# Side-chain swaps in a nanobody against a Rhodocyclales glycosyltransferase family 2 protein

Target sequence: MHNAGMITVVIPARNEAASLRELLPRLATLMREAEIIVVDDGSADDTAAVCAESQVKHLRHHYSMGNGAAIKTGARAARGEVIVFLDARRPASTGRHPGHAWQV

Starting nanobody, numbered sequentially along the chain: QVQLVESGGGLVQAGGSLRLSCAASGSTSGIFAAGWYRQAPGKERELVAAIIISGGSAYYADSVKGRFTISRDNAKNTVYLQMNSLKPEDTAVYYCAALDLDDIELYWGQGTQVTVSS

Structure prediction before any mutation:
């Protein structure tokens, strides 16, 4: 089910509670009307609690199935006509994930 | 660290147009999204428009759809808000904001005044 003009941001995550606690409120500030879906790929930390605190859609894999599976899970659940994937991890090197902004 | 500098505000008659600019400097490679908020006297600050930098997907508040367009020039690290068919109710201070994923911080500009006379 898709809503015309709506954006869904899909965030695959595994053990990213600390990053999500910072990211989700800030993301909501800029993307207030967007659908935000966190796909929790078998986290053992407080990821689920952080998602509940931020009142975002939380889809959980009971064990880690990998980033590709988490992306597919989020895409299937997305209601937005436009789906954007966001990597919540902080960059570690020059091989940065697509979706970071000014150098695309 | 990211610095945002807004420009392009001013006084304009109803029906007119303005283009706001938000130039980002510093460590800008991690910016995921940017947008514009506005705050009118006696009202709450509201999100006007936002853009996802990598793909250019944009969101607009209902009150500005069809009249305002957000865009970006990634080579200049600049986000624009083209405001057409301006109304007195668009009068506000307009603030640029950007979400940087390298430090997971939301950065704000100083604000620029837009005044639309009837």
């Amino acid at each position: 089910m898709h809503n015309a003009g709506m954006i869904t941001v899909v965030i695959p995550a595994r053990n990213e509670a600390a990053s999500l606690r910072e990211l989700l409120p800030r993301l909501a500030t800029l993307m207030r009307e967007a659908e935000i879906i966190v796909v929790d790929d078998g986290s053992a930390d407080d990821t689920a609690a952080v998602c509940a605190e931020s009142q975002v859609k939380h889809l959980r894999h009971h064990y880690s199935m990998g980033n590709g599976a988490a992306i597919k899970t989020g895409a299937r659940a997305a209601r937005g006509e436009v789906i954007v994937f966001l990597d919540a991890r902080r960059p570690a090197s020059t091989g940065r994930h697509p979706g970071h902004a000014w150098q695309v | 660290q990211v610095q945002l500098v807004e420009s392009g505000g001013g006084l304009v008659q109803a029906g007119g147009s303005l283009r706001l600019s938000c130039a980002a400097s510093g460590s800008t490679s991690g910016i995921f999204a940017a947008g514009w908020y506005r705050q009118a006297p006696g009202k709450e600050r509201e999100l006007v428009a936002a853009i996802i930098i990598s793909g250019g997907s944009a969101y607009y508040a209902d009150s500005v759809k069809g009249r305002f367009t957000i865009s970006r020039d990634n080579a200049k690290n600049t986000v624009y808000l083209q405001m057409n068919s301006l109304k007195p109710e668009d009068t506000a201070v307009y603030y640029c904001a950007a979400l940087d994923l390298d430090d997971i911080e939301l950065y704000w500009g100083q604000g620029t005044q837009v005044t639309v006379s009837s």

All structures and outcomes here are computed predictions, plausible but untested by experiment.

## Ile31Asp and Phe32Asn

This CDR1 mutant has aspartate in place of Ile31, which has no steady contact, and asparagine in place of Phe32, which rests on target Leu27, Val84 and Leu86. The pair is predicted to reduce affinity sharply. No reliable pose emerges. Polar groups probably suit that greasy patch poorly, though either swap could be responsible.

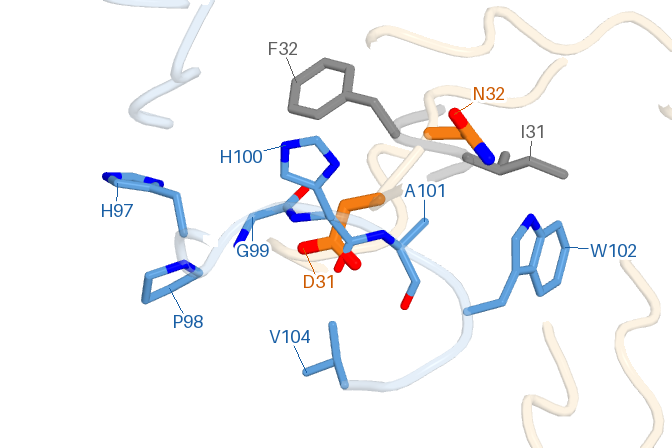
Asp31 and Asn32 overlaid on the earlier pose near target His100, Ala101 and Trp102, with old side chains gray, new ones orange and target residues blue. Only one of the repeated predictions is pictured each time, with dashes for its possible hydrogen bonds; the text goes by what most predictions agree on, which may be fewer bonds.

## Leu99Asn

Asparagine goes in place of CDR3's Leu99, which lies against target Arg26 and Leu27. This yields a far looser predicted binder. The model cannot place it confidently, suggesting that this spot needs a nonpolar side chain.

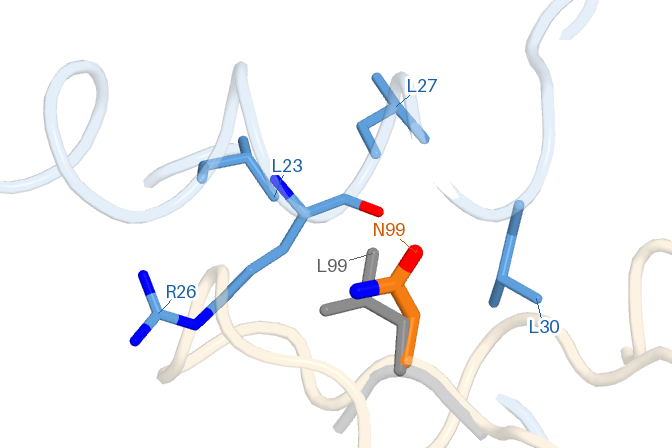
Asn99 overlaid on the earlier pose, near target Arg26 and Leu27.

## Ile31Leu

Here leucine stands in place of Ile31, which makes no lasting contact. The mutant is expected to bind more tightly and becomes the template for further swaps. Leu31 finds no steady partner either, the pose shifts, and binder Ile104 leaves target Arg90. The contacts don't explain the gain.

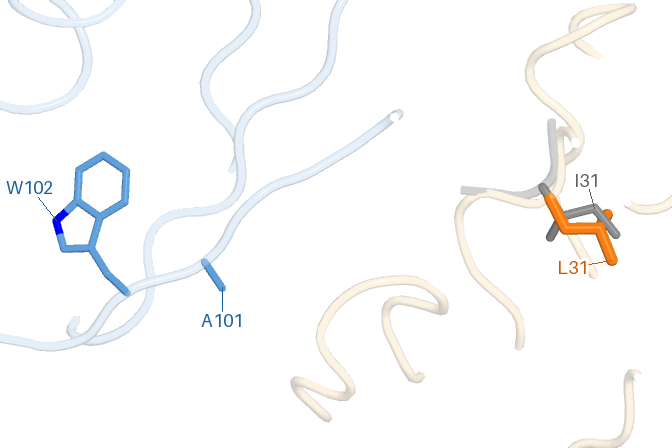
Leu31 near target Ala101 and Trp102.

## Ser57Ala and Tyr59Pro

In CDR2 we have alanine in place of Ser57, which grazes target Ile7 and Val82, and proline in place of Tyr59, which leans on target Glu33. Together they enhance predicted affinity, and both are carried forward. Each now packs against target Ile7, and Pro59 also touches target Met31 and Glu33. Covering Ile7 with nonpolar groups may be the benefit.

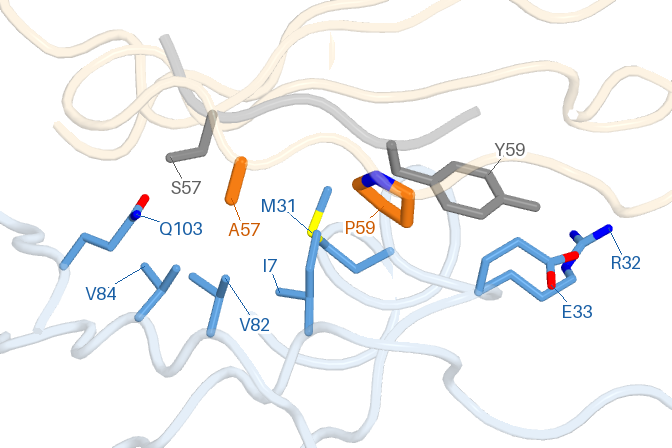
Ala57 and Pro59 with target Ile7, Met31 and Glu33.

## Gly55Asp and Ala57Lys

Aspartate goes in place of Gly55, which brushes target Gln103, and lysine in place of Ala57, which sits on target Ile7. The modelled result is a much looser binder. It has no dependable pose, perhaps because charges are costly beside the target's hydrophobic strands.

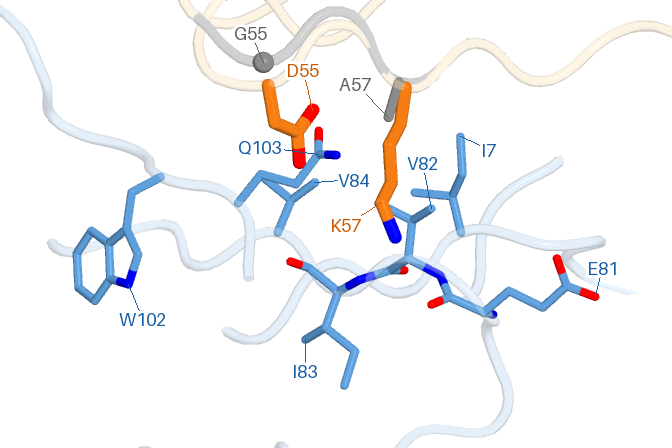
Asp55 and Lys57 overlaid on the earlier pose, near target Ile7, Val82 and Gln103.

## Gly35Val and Glu105Trp

This mutant has valine in place of Gly35, just touching target Leu30, and tryptophan in place of Glu105, which forms a salt bridge with target Arg26. It is expected to bind far less tightly than the template. No convincing complex forms. Crowding at binder position 35, the lost charge pair, or both could be to blame.

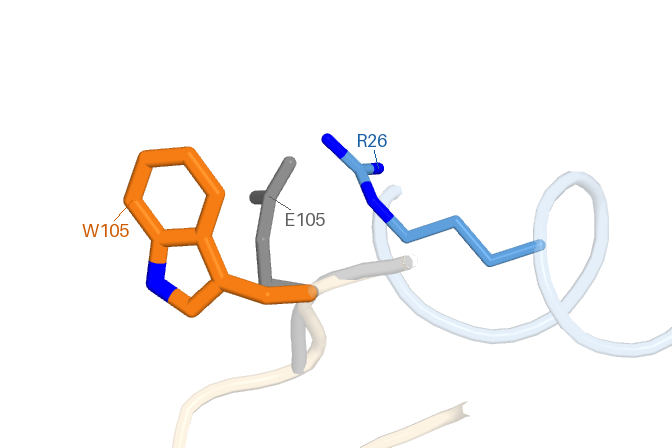
Trp105 overlaid on the earlier pose, beside target Arg26.

## Phe32Tyr

Tyrosine goes in place of Phe32, now nestled among target Leu27, Val84, Leu86 and Ala101. The swap lowers predicted affinity. The ring keeps Leu27 and Leu86 but loses the others, and binder Leu101 comes off Leu86. Even an added hydroxyl seems unwelcome in this nonpolar patch.

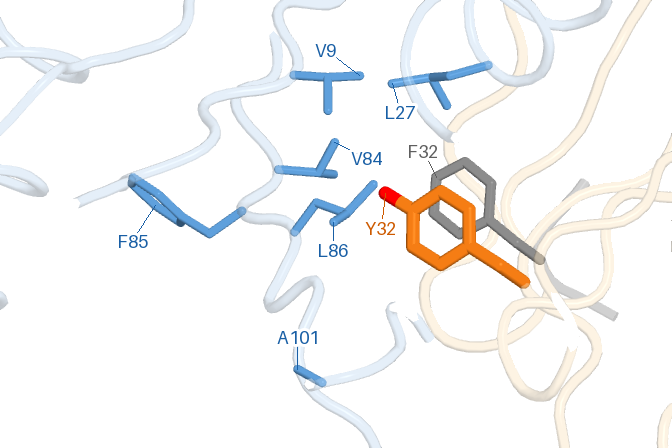
Tyr32 with target Leu27, Val84 and Leu86.

## Asp102Glu and Ile104Thr

Glutamate goes in place of Asp102, which hydrogen-bonds to target His100, and threonine in place of Ile104, which contacts target Glu22 and Leu23 and bonds to Arg26 through its backbone. Predicted binding is about equivalent, so the template stays. Thr104 keeps those contacts and adds a hydrogen bond to target Arg96, while Glu102 merely skims Gly95 and Arg96. Gains and losses may cancel.

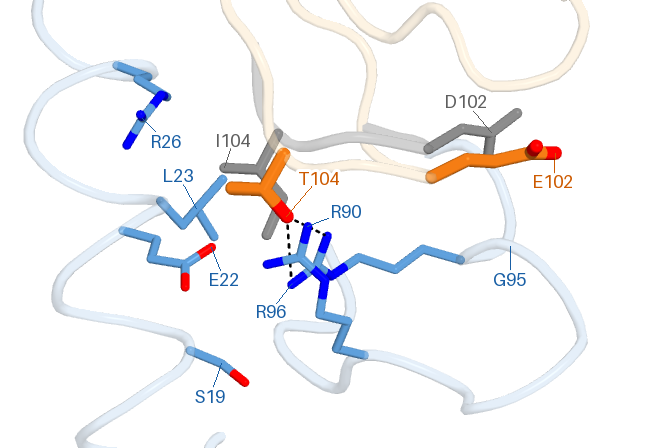
Glu102 and Thr104 with target Glu22, Arg26 and Arg96.

## Ala33Val and Gly55Ile

Next comes valine in place of Ala33, barely reaching target Leu30 and Met31, with isoleucine in place of Gly55, barely reaching target Gln103. The mutant is expected to bind more tightly and becomes the template. Val33 packs against Leu30 and Met31, and binder Leu47 and Ala97 close on Leu30 too, while Ile55 only grazes target Val82 and Val84. Fuller burial of Leu30 is a plausible reason, although neither swap is tested alone.

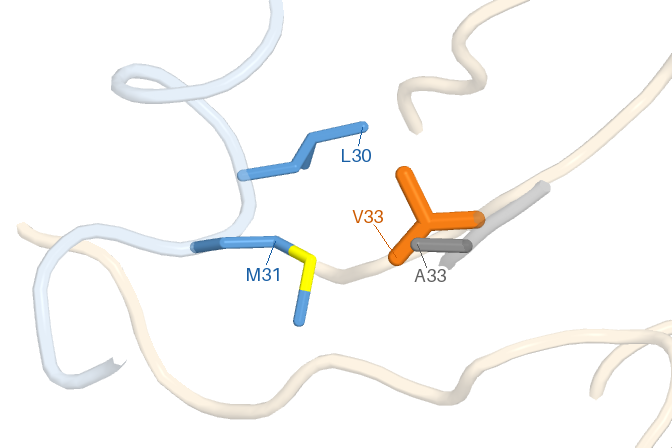
Val33 with target Leu30 and Met31.

## Gly35Leu

Leucine goes in place of Gly35, which lightly touches target Leu30. This greatly reduces predicted affinity. Leu35 finds no steady contact and the pose shifts, parting binder Phe32 from target Leu27, binder Val33 from Leu30, and binder Tyr37 from its hydrogen bond to the Thr29 backbone. Taken with the valine mutant, this suggests there is little room here.

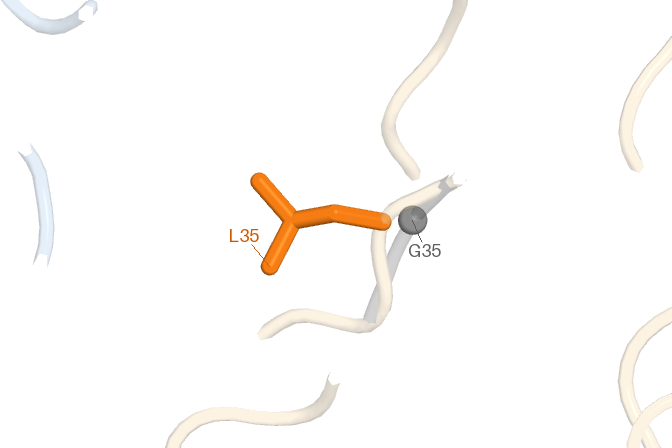
Leu35, with the old binder overlaid on the new pose and no target residue close enough to draw.

## Ala57Ser and Pro59Tyr

Serine returns in place of Ala57 and tyrosine in place of Pro59, both of which rest on target Ile7. The modelled affinity is about the same, and the template stands. Ser57 barely reaches Ile7, but Tyr59 covers target Ile7, Leu30, Met31 and Glu33 and hydrogen-bonds to the Leu30 and Met31 backbone. Those contacts may compensate, so the earlier gain at these positions seems to depend on context.

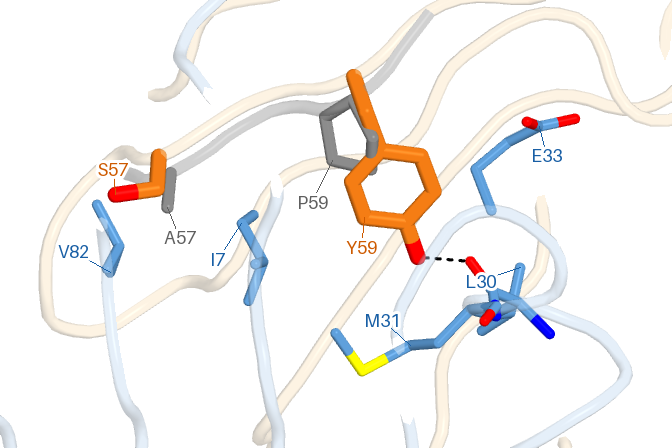
Ser57 and Tyr59 with target Ile7, Leu30 and Met31.

## Leu101Phe and Leu106Ile

Phenylalanine goes in place of Leu101, which touches target Leu86, and isoleucine in place of Leu106, which spans target Arg26, Thr29 and Leu30. The mutant is expected to bind less tightly. Phe101 moves to target Leu23, Ala88, Pro98 and Gly99, Ile106 misses Leu30, and binder Phe32 loses target Leu27 and Val84. The new contacts apparently cannot repay the disturbed hydrophobic core.

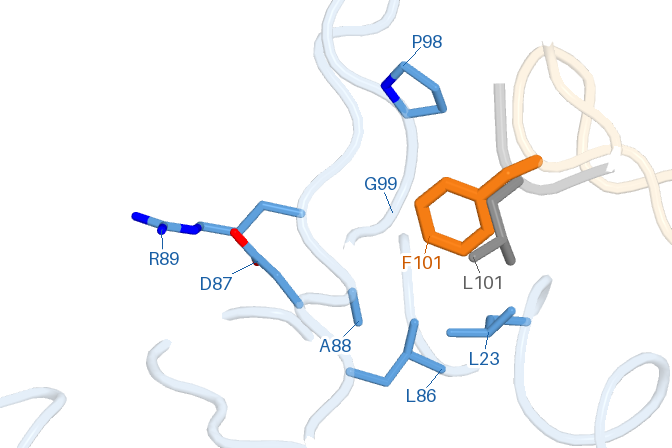
Phe101 with target Leu23, Ala88 and Pro98.

## Ala50Phe and Ile104Asp

Here phenylalanine stands in place of Ala50, which skims target Leu30, and aspartate in place of Ile104, which packs against target Glu22, Leu23 and Arg90. The pair reduces predicted affinity. Phe50 reaches target Ile7, Leu30 and Met31, and Asp104 forms salt bridges with target Arg90 and Arg96 but gives up Glu22 and Leu23. Binder Leu47 and Leu101 also lose target Leu30 and Leu86, respectively. The lost packing may outweigh the charge pairs.

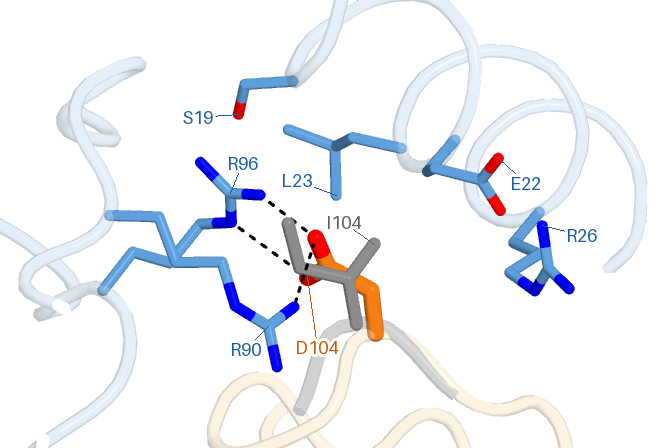
Asp104 with target Arg26, Arg90 and Arg96.

## Phe32Gly and Ile55Trp

Glycine goes in place of Phe32, which contacts target Leu27, Met31, Val84, Leu86 and Ala101, and tryptophan in place of Ile55, which grazes target Val82 and Val84. This yields a far looser predicted binder. Gly32 holds nothing steadily and Trp55 still only grazes. The emptied hydrophobic patch is the likelier cause, though the swaps are not separated.

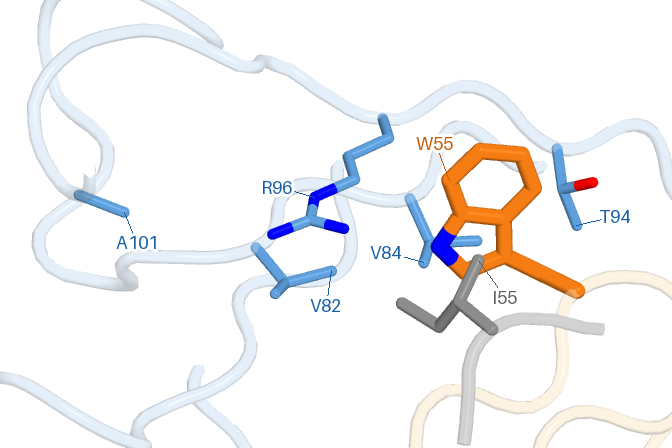
Trp55 near target Val82 and Val84.

## Leu99Ile and Leu106Gly

This mutant has isoleucine in place of Leu99, on target Arg26 and Leu27, and glycine in place of Leu106, on target Arg26, Thr29 and Leu30. It is expected to bind much less tightly. No trustworthy pose is found. Reshaping one leucine and removing the other probably undermines CDR3's grip on that helix.

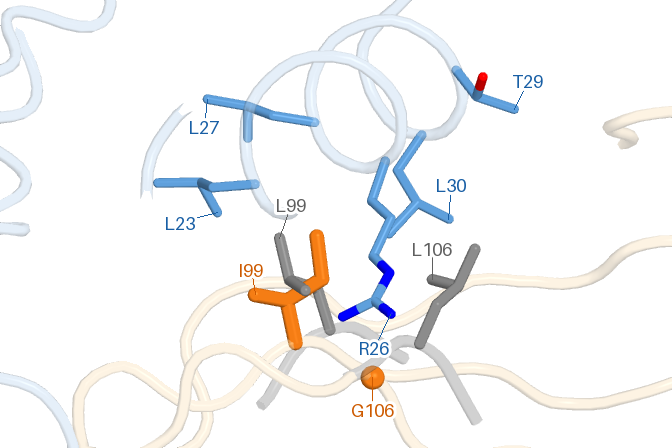
Ile99 and Gly106 overlaid on the earlier pose, along target Arg26, Leu27, Thr29 and Leu30.

## Pro59Tyr and Asp102Ala

Tyrosine goes in place of Pro59, on target Ile7, and alanine in place of Asp102, now making a backbone hydrogen bond with target Arg90. The change is predicted to be roughly neutral and is not kept. Tyr59 again spreads over target Ile7, Leu30, Met31 and Glu33 with bonds to the backbone, while Ala102 only brushes target Arg96. Both positions appear tolerant, unless the effects offset each other.

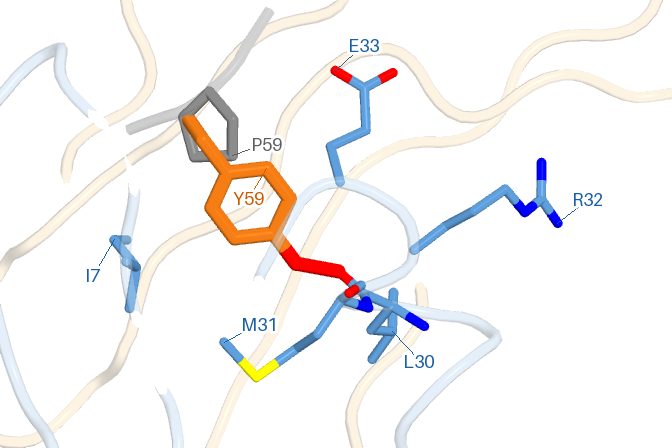
Tyr59 with target Ile7, Leu30, Met31 and Glu33.

## What the predictions favor

The best design carries Leu31, Val33, Ile55, Ala57 and Pro59. Its interface is modelled confidently, and it is predicted to bind far better than the starting nanobody.

Final sequence: QVQLVESGGGLVQAGGSLRLSCAASGSTSGLFVAGWYRQAPGKERELVAAIIISIGAAPYADSVKGRFTISRDNAKNTVYLQMNSLKPEDTAVYYCAALDLDDIELYWGQGTQVTVSS

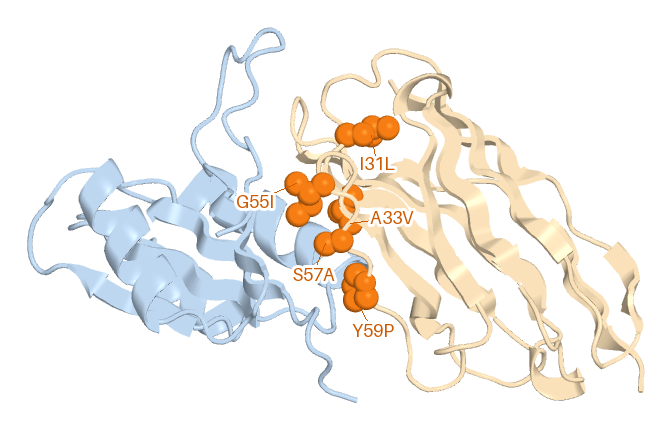
The final complex, with the target pale blue, the binder pale orange and side chains differing from the start as orange spheres.

The predictions favor closely fitted nonpolar side chains over the target's helix from Leu23 to Leu30 and the neighboring strands. Binder position 32 wants phenylalanine against target Leu27, Val84 and Leu86. Leucines at binder positions 99 and 106 hold the helix, and Leu101 covers target Leu86. Valine at binder position 33 suits target Leu30 and Met31, while binder Tyr37 and Ile104 supply hydrogen bonds to target Thr29 and Arg26.

There is more freedom at binder positions 57 (alanine or serine), 59 (proline or tyrosine) and 102. The predictions argue against enlarging binder Gly35, putting polar groups at 32 or 99, charging 55 and 57 together, or trading established hydrophobic packing for extra bulk or salt bridges.